The surface this nanobody covers is made mostly of β-strands, with a short stretch of loop at one side. It offers hydrophobic side chains, accessible backbone and several charged residues. The target is an SHSP domain-containing protein from Pseudomonadota.

Target sequence: MPSRDLERWMWAEACSMLDQAERLQRQFFDPPGRRGAARAWQPPVDIYATGNELVIMAALPGVTAERLEVGIDGAMLVIAGERRLPDALRGHQVQRLEIPRGRFERRLRLPPGVYQIDRLELNHGCLVLVLHRAPSLTGE

Starting nanobody: QLQLVESGGGLVQAGGSMRLSCAASGTDNFRSMGWHRQAPGKQRELVAKILLGYPFYDDSVKGRFTISRDNTKNTVYLQMNSLKVEDTAVYYCAAQESYELFKTYWGQGTQVTVSS

The predicted pose of the binder on its target:
């Protein structure tokens, strides 16, 4: 029992690490060969669910409502806009830049259903979006 | 073709009120509508917008301006109260269709002048 439990735990941990590495790669790199177009970084996103409620939290530090767009295109939720450096840091010497700048876009495929938006806000450097999925009348 | 038509601008004394409206034609599928303003010699800046039914305001107008939207008429309104001379600008209606995230449609603008 212990060796089989350890083997399962190690496999689950390896899969988690591979998923994390893939997300990190997509966050910081685009495929080679792209020319002349602005690159869009993908904000990190957490999704929480309970019953028919989805809570989506996207990390958008310093993004204002002027530079934020949110939309639903079919079953796709799109979060897009532009992140600029804070004006208060103009003139400071850059030592490290890890939080991506410029245009961003994140596309999230929603589970099938009909959604209502219960809340949309910018709070503590995050976009918080609360969706409610209405049940299907056909017994889905 | 999407077209935005502003109305309601003009001259008003400081402390007064004014209501702007903007009617959109050509589609009924907007995720965002709002107002920007541009004072002489300054960049166009957001005043207020409704994104997916939720209002957002610039800090300089919070508590004085109220944005609202009538989805049945594709019309957005800006109620401006307690107007200050600093609110003097050309006010532009802006809208974004649900399927075009990076394109903003602009109205022609309406002058708002606040005199002391």
């Amino acid at each position: 029992m212990p060796s089989r439990d350890l083997e399962r735990w190690m496999w689950a941990e390896a899969c988690s690490m591979l998923d994390q590495a893939e997300r990190l790669q997509r966050q910081f790199f685009d495929p080679p060969g792209r020319r002349g177009a602005a690159r869009a970084w993908q904000p990190p996103v957490d999704i929480y669910a309970t019953g028919n409620e989805l809570v989506i939290m996207a990390a958008l530090p310093g993004v204002t409502a002027e530079r934020l767009e949110v939309g639903i295109d079919g079953a796709m939720l799109v979060i897009a806009g532009e992140r600029r450096l804070p004006d208060a840091l103009r003139g400071h010497q850059v030592q490290r830049l890890e939080i991506p700048r410029g245009r961003f876009e994140r596309r999230l495929r929603l589970p099938p259903g009909v959604y209502q938006i219960d809340r949309l806000e910018l709070n503590h450097g995050c976009l918080v979006l609360v969706l409610h999925r209405a049940p299907s009348l056909t017994g889905e | 073709q999407l077209q935005l038509v502003e109305s309601g601008g003009g001259l008003v004394q400081a402390g007064g009120s004014m209501r702007l409206s903007c009617a959109a034609s050509g589609t009924d599928n907007f995720r965002s509508m709002g107002w920007h303003r541009q004072a002489p010699g300054k960049q166009r800046e957001l005043v207020a917008k409704i994104l997916l039914g939720y209002p957002f305001y610039d800090d300089s107008v919070k508590g004085r301006f109220t944005i609202s939207r009538d989805n049945t008429k594709n019309t957005v309104y800006l109620q401006m109260n307690s107007l200050k001379v600093e609110d003097t600008a050309v006010y532009y209606c802006a809208a974004q269709e649900s399927y075009e995230l990076f394109k903003t449609y602009w109205g022609q603008g309406t002058q708002v002048t606040v005199s002391s």

Numbering runs sequentially along each chain and follows no antibody scheme. None of these binders has been made or assayed; structures and outcomes alike are computed.

At the start, the binder's CDR2 lays Leu51, Leu52, Tyr54 and Phe56 across a target patch that includes Leu68, Val70, Ile117 and Leu120. Binder Arg31, Lys49 and Gln96 gather around target Glu69, and framework Leu46 rests on the target loop at Ala65 and Glu66. In CDR3, Tyr99 meets target Asp73, Leu101 meets Val78, and Phe102 meets Ala80 and Arg103.

## Mutant 1: F102G

If the starting binder is given F102G, it is predicted to bind more strongly. Phe102 lies against target Ala80 and Arg103, whereas the glycine has no lasting contact. Binder Tyr99 now reaches target Val78 and Ala80, and binder Ser32 hydrogen-bonds to Glu69, so removing the ring may let CDR3 settle differently. This mutant becomes the baseline.

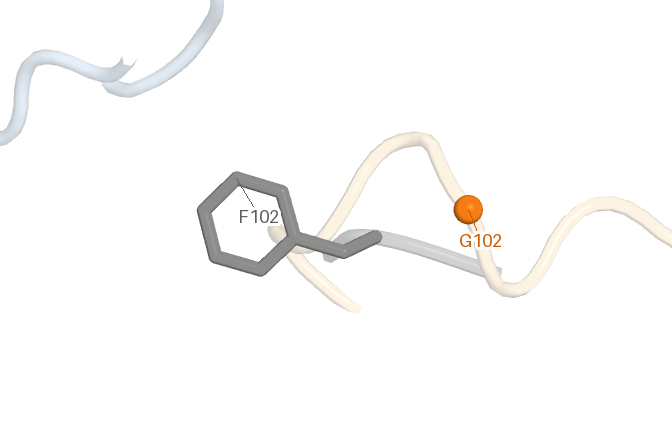
F102G, with the old residue in gray and the new in orange; target residues, blue in the close-ups, are too distant to appear here. Only one of the repeated predictions is pictured each time, with dashes for its possible hydrogen bonds; the text goes by what most predictions agree on, which may be fewer bonds.

## Mutant 2: L51K

With L51K, the binder's modelled hold on the target loosens sharply. Leu51 in CDR2 sits among target Leu68, Glu69, Val70 and Leu120, and the lysine mutant cannot be placed reliably. Burying a charge in this largely hydrophobic spot is the likely cost. The baseline stands.

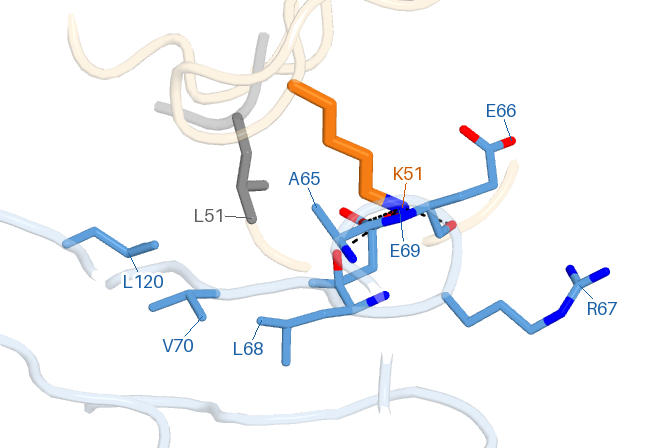
L51K with target Leu68, Glu69, Val70 and Leu120.

## Mutant 3: L52V

Predicted affinity for the L52V mutant goes down. Leu52 in CDR2 spans target Val70, Gly71, Ile117 and Leu120, while valine keeps only Ile117. The shorter side chain apparently lacks the reach to bridge both strands. Leu52 stays.

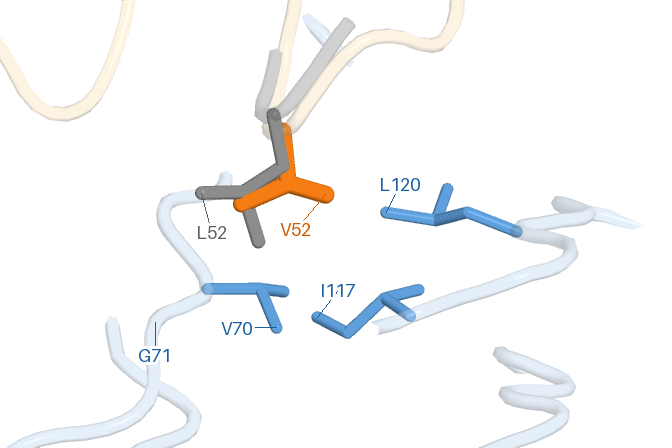
L52V with target Val70, Gly71, Ile117 and Leu120.

## Mutant 4: Y54D and Y99H

For Y54D with Y99H, the predicted outcome is a large loss of affinity. Tyr54 in CDR2 covers target Ile117 through Leu120 and hydrogen-bonds to the backbone there, while Tyr99 in CDR3 touches Gly71, Val78 and Ala80. The mutant has no dependable binding geometry. Aspartate may be unwelcome beside target Asp118, but the two effects cannot be separated. Neither substitution is kept.

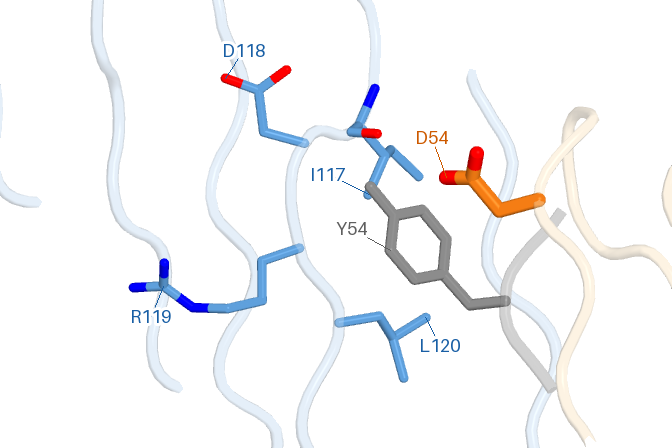
Y54D with target Ile117, Asp118, Arg119 and Leu120.

## Mutant 5: K49L

The K49L mutant looks, in prediction, like a far worse binder than the baseline. Lys49 in CDR2 hydrogen-bonds to the backbone of target Ala65 and Leu68 and forms a salt bridge with Glu69. A leucine side chain can do neither, which may be why no convincing complex emerges. Lys49 stays.

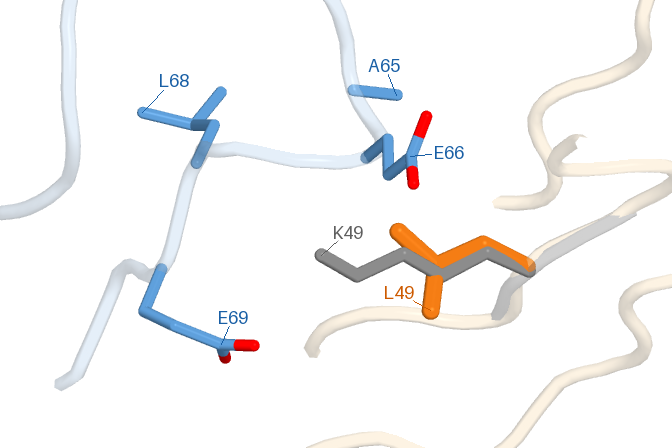
K49L, overlaid on the baseline pose, with target Ala65, Leu68 and Glu69.

## Mutant 6: L101N

With L101N, computed affinity falls steeply. In the baseline, Leu101 of CDR3 leans on target Arg67, Gly81 and Glu82; with asparagine, the binder's placement is uncertain. The loop seems to need a nonpolar side chain here. The baseline is unchanged.

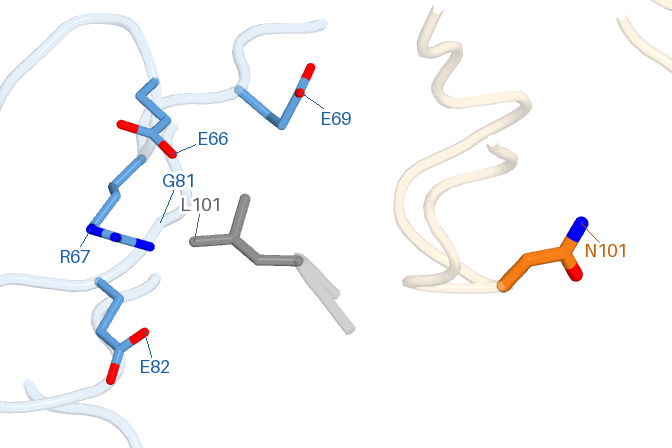
L101N, overlaid on the baseline pose, with target Arg67, Gly81 and Glu82.

## Mutant 7: F56L

If the baseline takes F56L, it is expected to bind much less strongly. Phe56 in CDR2 contacts target Ala65, Leu120 and Leu122, and the leucine mutant finds no well-defined position. Hydrophobicity alone appears insufficient without the ring's breadth. Phe56 is retained.

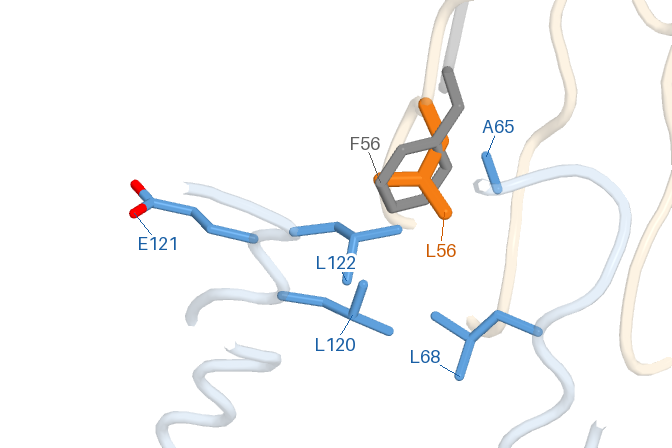
F56L with target Ala65, Leu120 and Leu122.

## Mutant 8: L101F

With L101F, the predicted hold on the target tightens greatly. Leucine contacts target Arg67, Gly81 and Glu82, but phenylalanine lies over Glu69, Gly71, Val78 and Ala80. The small glycine and alanine probably leave a shallow shelf that suits a flat ring.

Contacts with target Glu69 also rearrange: binder Arg31 regains its salt bridge, Lys49 loses its own, and Ser32 and Leu51 let go. Binder Tyr99 returns to target Asp73. L101F joins F102G in the baseline.

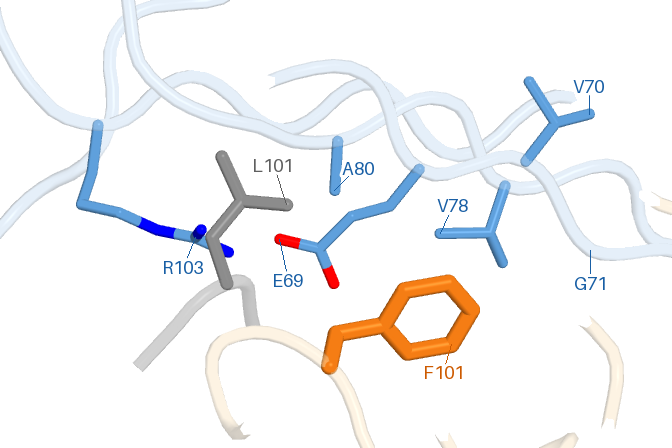
L101F with target Glu69, Gly71, Val78 and Ala80.

## Mutant 9: R31F and F56R

Predicted affinity for the mutant carrying R31F and F56R goes far down. One substitution removes the CDR1 salt bridge to target Glu69; the other puts a charge where Phe56 meets target Ala65, Leu120 and Glu121. Either could account for the lack of a trustworthy pose. Both are dropped.

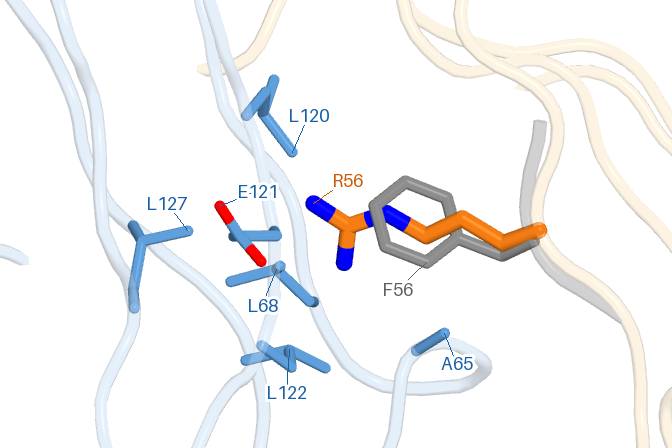
F56R, overlaid on the baseline pose, with target Ala65, Leu120 and Glu121.

## Mutant 10: G102R

For G102R, the predicted outcome is a heavy loss of affinity. The backbone of Gly102 hydrogen-bonds to target Glu69 in the current baseline. Arginine gives up that bond and presses against target Arg103, so repulsion between like charges plausibly contributes. A new hydrogen bond from binder Gln96 to Glu69 does not compensate. Gly102 stays.

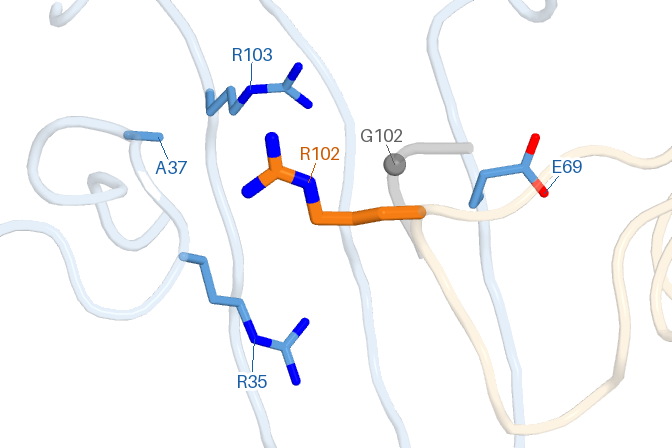
G102R with target Arg35, Ala37, Glu69 and Arg103.

## Mutant 11: Y54F and Y99D

The mutant with Y54F and Y99D looks like a better binder than the baseline, as modelled. Phe54 still covers target Ile117 through Leu120 but lacks tyrosine's hydrogen bonds to the backbone. Asp99 loses the contact with target Asp73 and finds no stable partner. These contacts do not explain the gain, and neither substitution can be credited alone. Both enter the baseline.

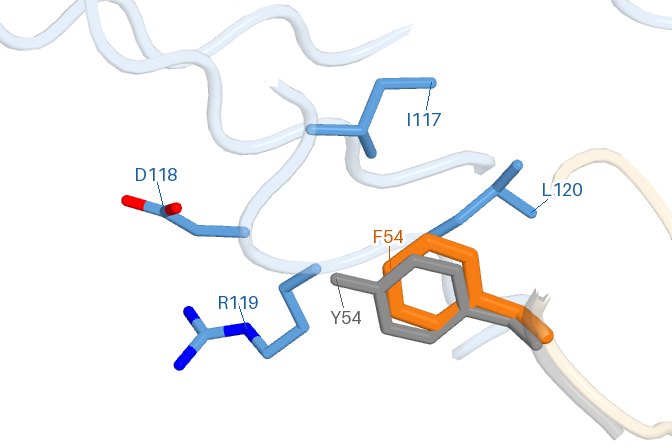
Y54F with target Ile117, Asp118, Arg119 and Leu120.

## Mutant 12: Q96Y and F101E

With Q96Y and F101E, expected affinity falls a long way. Both CDR3 residues touch target Glu69 in the baseline, and Phe101 also covers Gly71 and Val78. The mutant's pose is unresolved. An acid beside Glu69 is a plausible cause, though the bulkier Tyr96 may share the blame. Neither is carried forward.

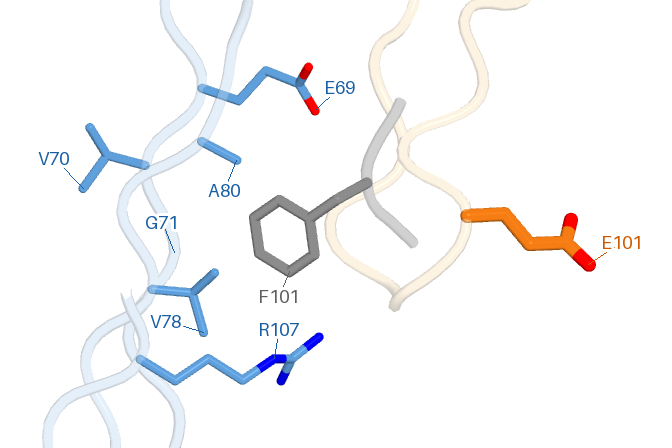
F101E, overlaid on the baseline pose, with target Glu69, Gly71 and Val78.

## Mutant 13: F101R

If the baseline receives F101R, it is predicted to bind far less strongly. The ring's contacts with target Glu69, Gly71 and Val78 vanish, and arginine makes no persistent ones. Binder Gly102 also loses its hydrogen bond to Glu69. A new salt bridge from binder Glu100 to target Arg107 seems a poor exchange. Phe101 stays.

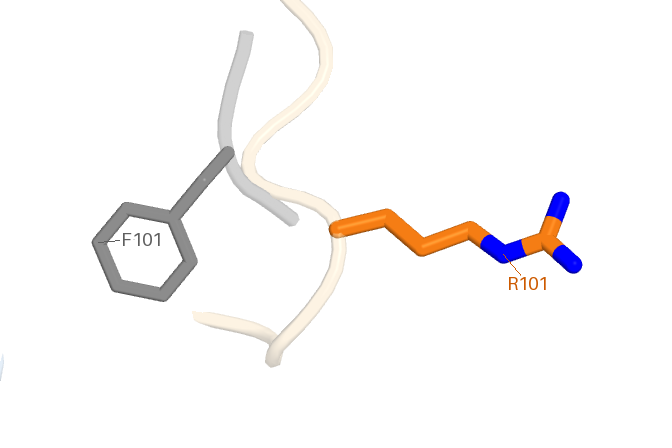
F101R, with no target residue near enough to be drawn.

## Mutant 14: Q96K

With Q96K, the computed hold on the target loosens. Gln96 rests against target Glu69, and lysine keeps that contact while adding a salt bridge. Meanwhile, framework His36 parts from target Glu66, and binder Phe101 from Gly71. Since Glu69 already pairs with binder Arg31, another charge may add too little to offset the disturbed packing. Gln96 is kept.

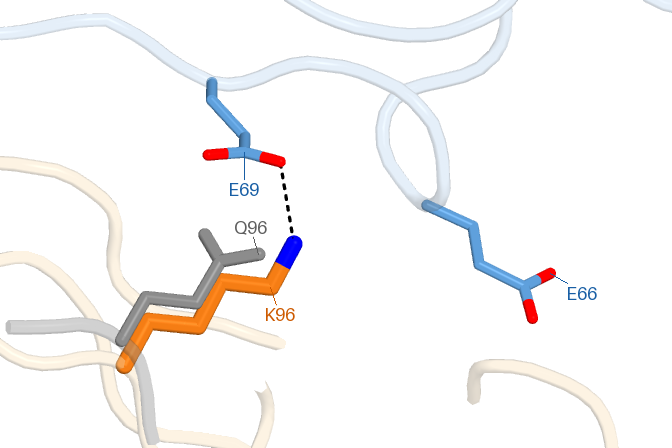
Q96K with target Glu66 and Glu69.

## Mutant 15: F54W and G102H

Predicted affinity for the mutant combining F54W and G102H stays about the same. Trp54 covers the same target stretch as phenylalanine. His102 preserves the backbone bond to target Glu69, touches Gly81 and hydrogen-bonds to Arg103 and Glu105, while binder His36 leaves Glu66. The substitutions may each be neutral, or they may cancel. The baseline stands.

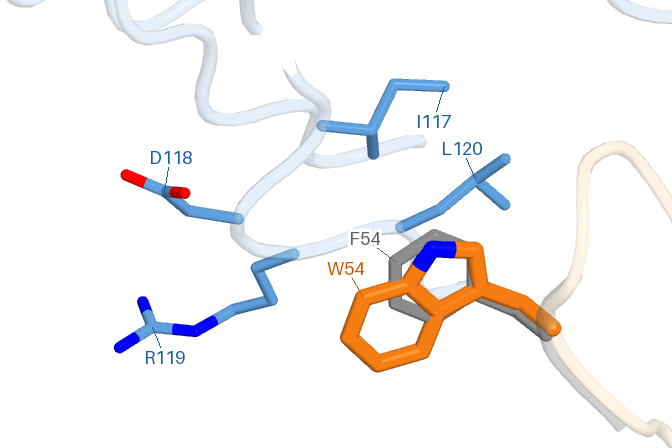
F54W with target Ile117, Asp118, Arg119 and Leu120.

## Mutant 16: L52W and F101W

For L52W with F101W, the prediction is a large loss of affinity. Both tryptophans keep the earlier contacts, with Trp52 adding target Gly71 and Trp101 adding Val70. Packing is lost between binder Arg31 and target Glu69, and between binder His36 and Glu66. Crowding over one strand is possible, but the contacts do not settle the cause. Neither substitution is adopted.

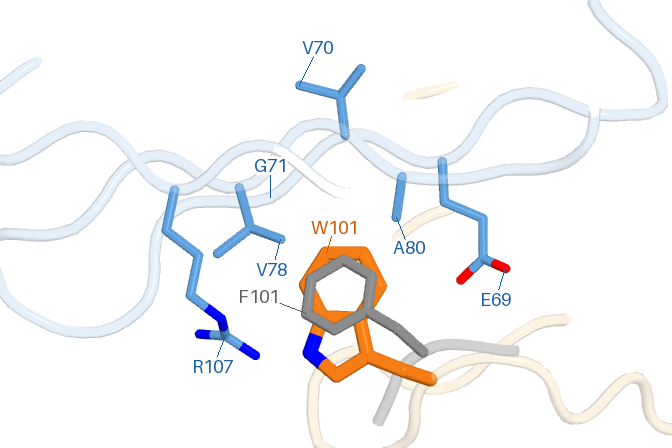
F101W with target Glu69, Val70, Gly71 and Val78.

## Mutant 17: F56V

By computation, the F56V mutant looks like a much worse binder than the baseline. Phe56 spans target Ala65 and Leu120, whereas valine reaches only Ala65. Binder Lys49 also stops packing against Ala65, although Leu52 picks up target Gly71. As with F56L, a smaller aliphatic group seems unable to replace the ring. Phe56 stays.

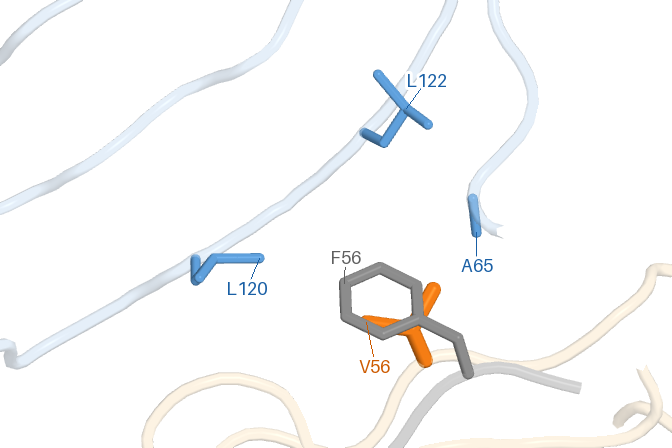
F56V with target Ala65, Leu120 and Leu122.

## The best design and what the target favors

The best of the series is mutant 11, carrying Y54F, Y99D, L101F and F102G. It is predicted to bind far better than the start, and its interface is modelled with confidence.

Final sequence: QLQLVESGGGLVQAGGSMRLSCAASGTDNFRSMGWHRQAPGKQRELVAKILLGFPFYDDSVKGRFTISRDNTKNTVYLQMNSLKVEDTAVYYCAAQESDEFGKTYWGQGTQVTVSS

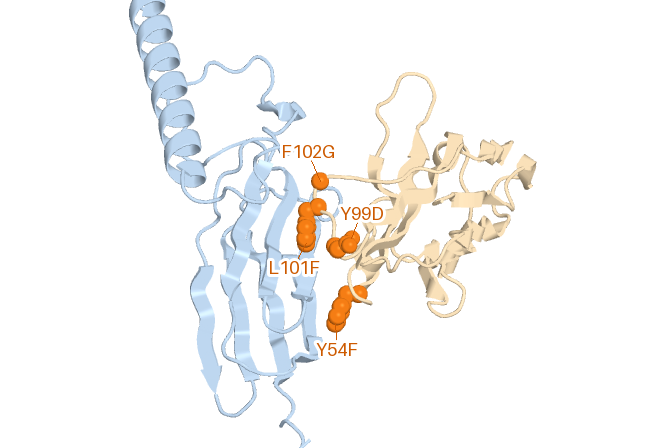
The final complex, with the target in pale blue, the binder in pale orange and the side chains that differ from the start as orange spheres.

The predictions favor a hydrophobic CDR2 face over target Val70, Ile117 and Leu120: leucine at binder positions 51 and 52, an aromatic ring at 54 and phenylalanine at 56. The ring at 54 does not appear to need a hydroxyl. Beside this face, they favor Lys49, which bonds to the backbone of target Ala65 and Leu68.

In CDR3 they favor phenylalanine at 101, lying over target Gly71 and Val78, and glycine at 102, where histidine is also tolerated alongside F54W. Position 99 need not touch the target. Target Glu69 is met by the binder's Arg31, Gln96 and the backbone of 102, and an extra salt bridge from 96 brings no predicted benefit.

The predictions disfavor a charge at binder position 51, smaller side chains at 52 or 56, polar or charged ones at 101, arginine at 102 beside target Arg103, and tryptophans at 52 and 101 together.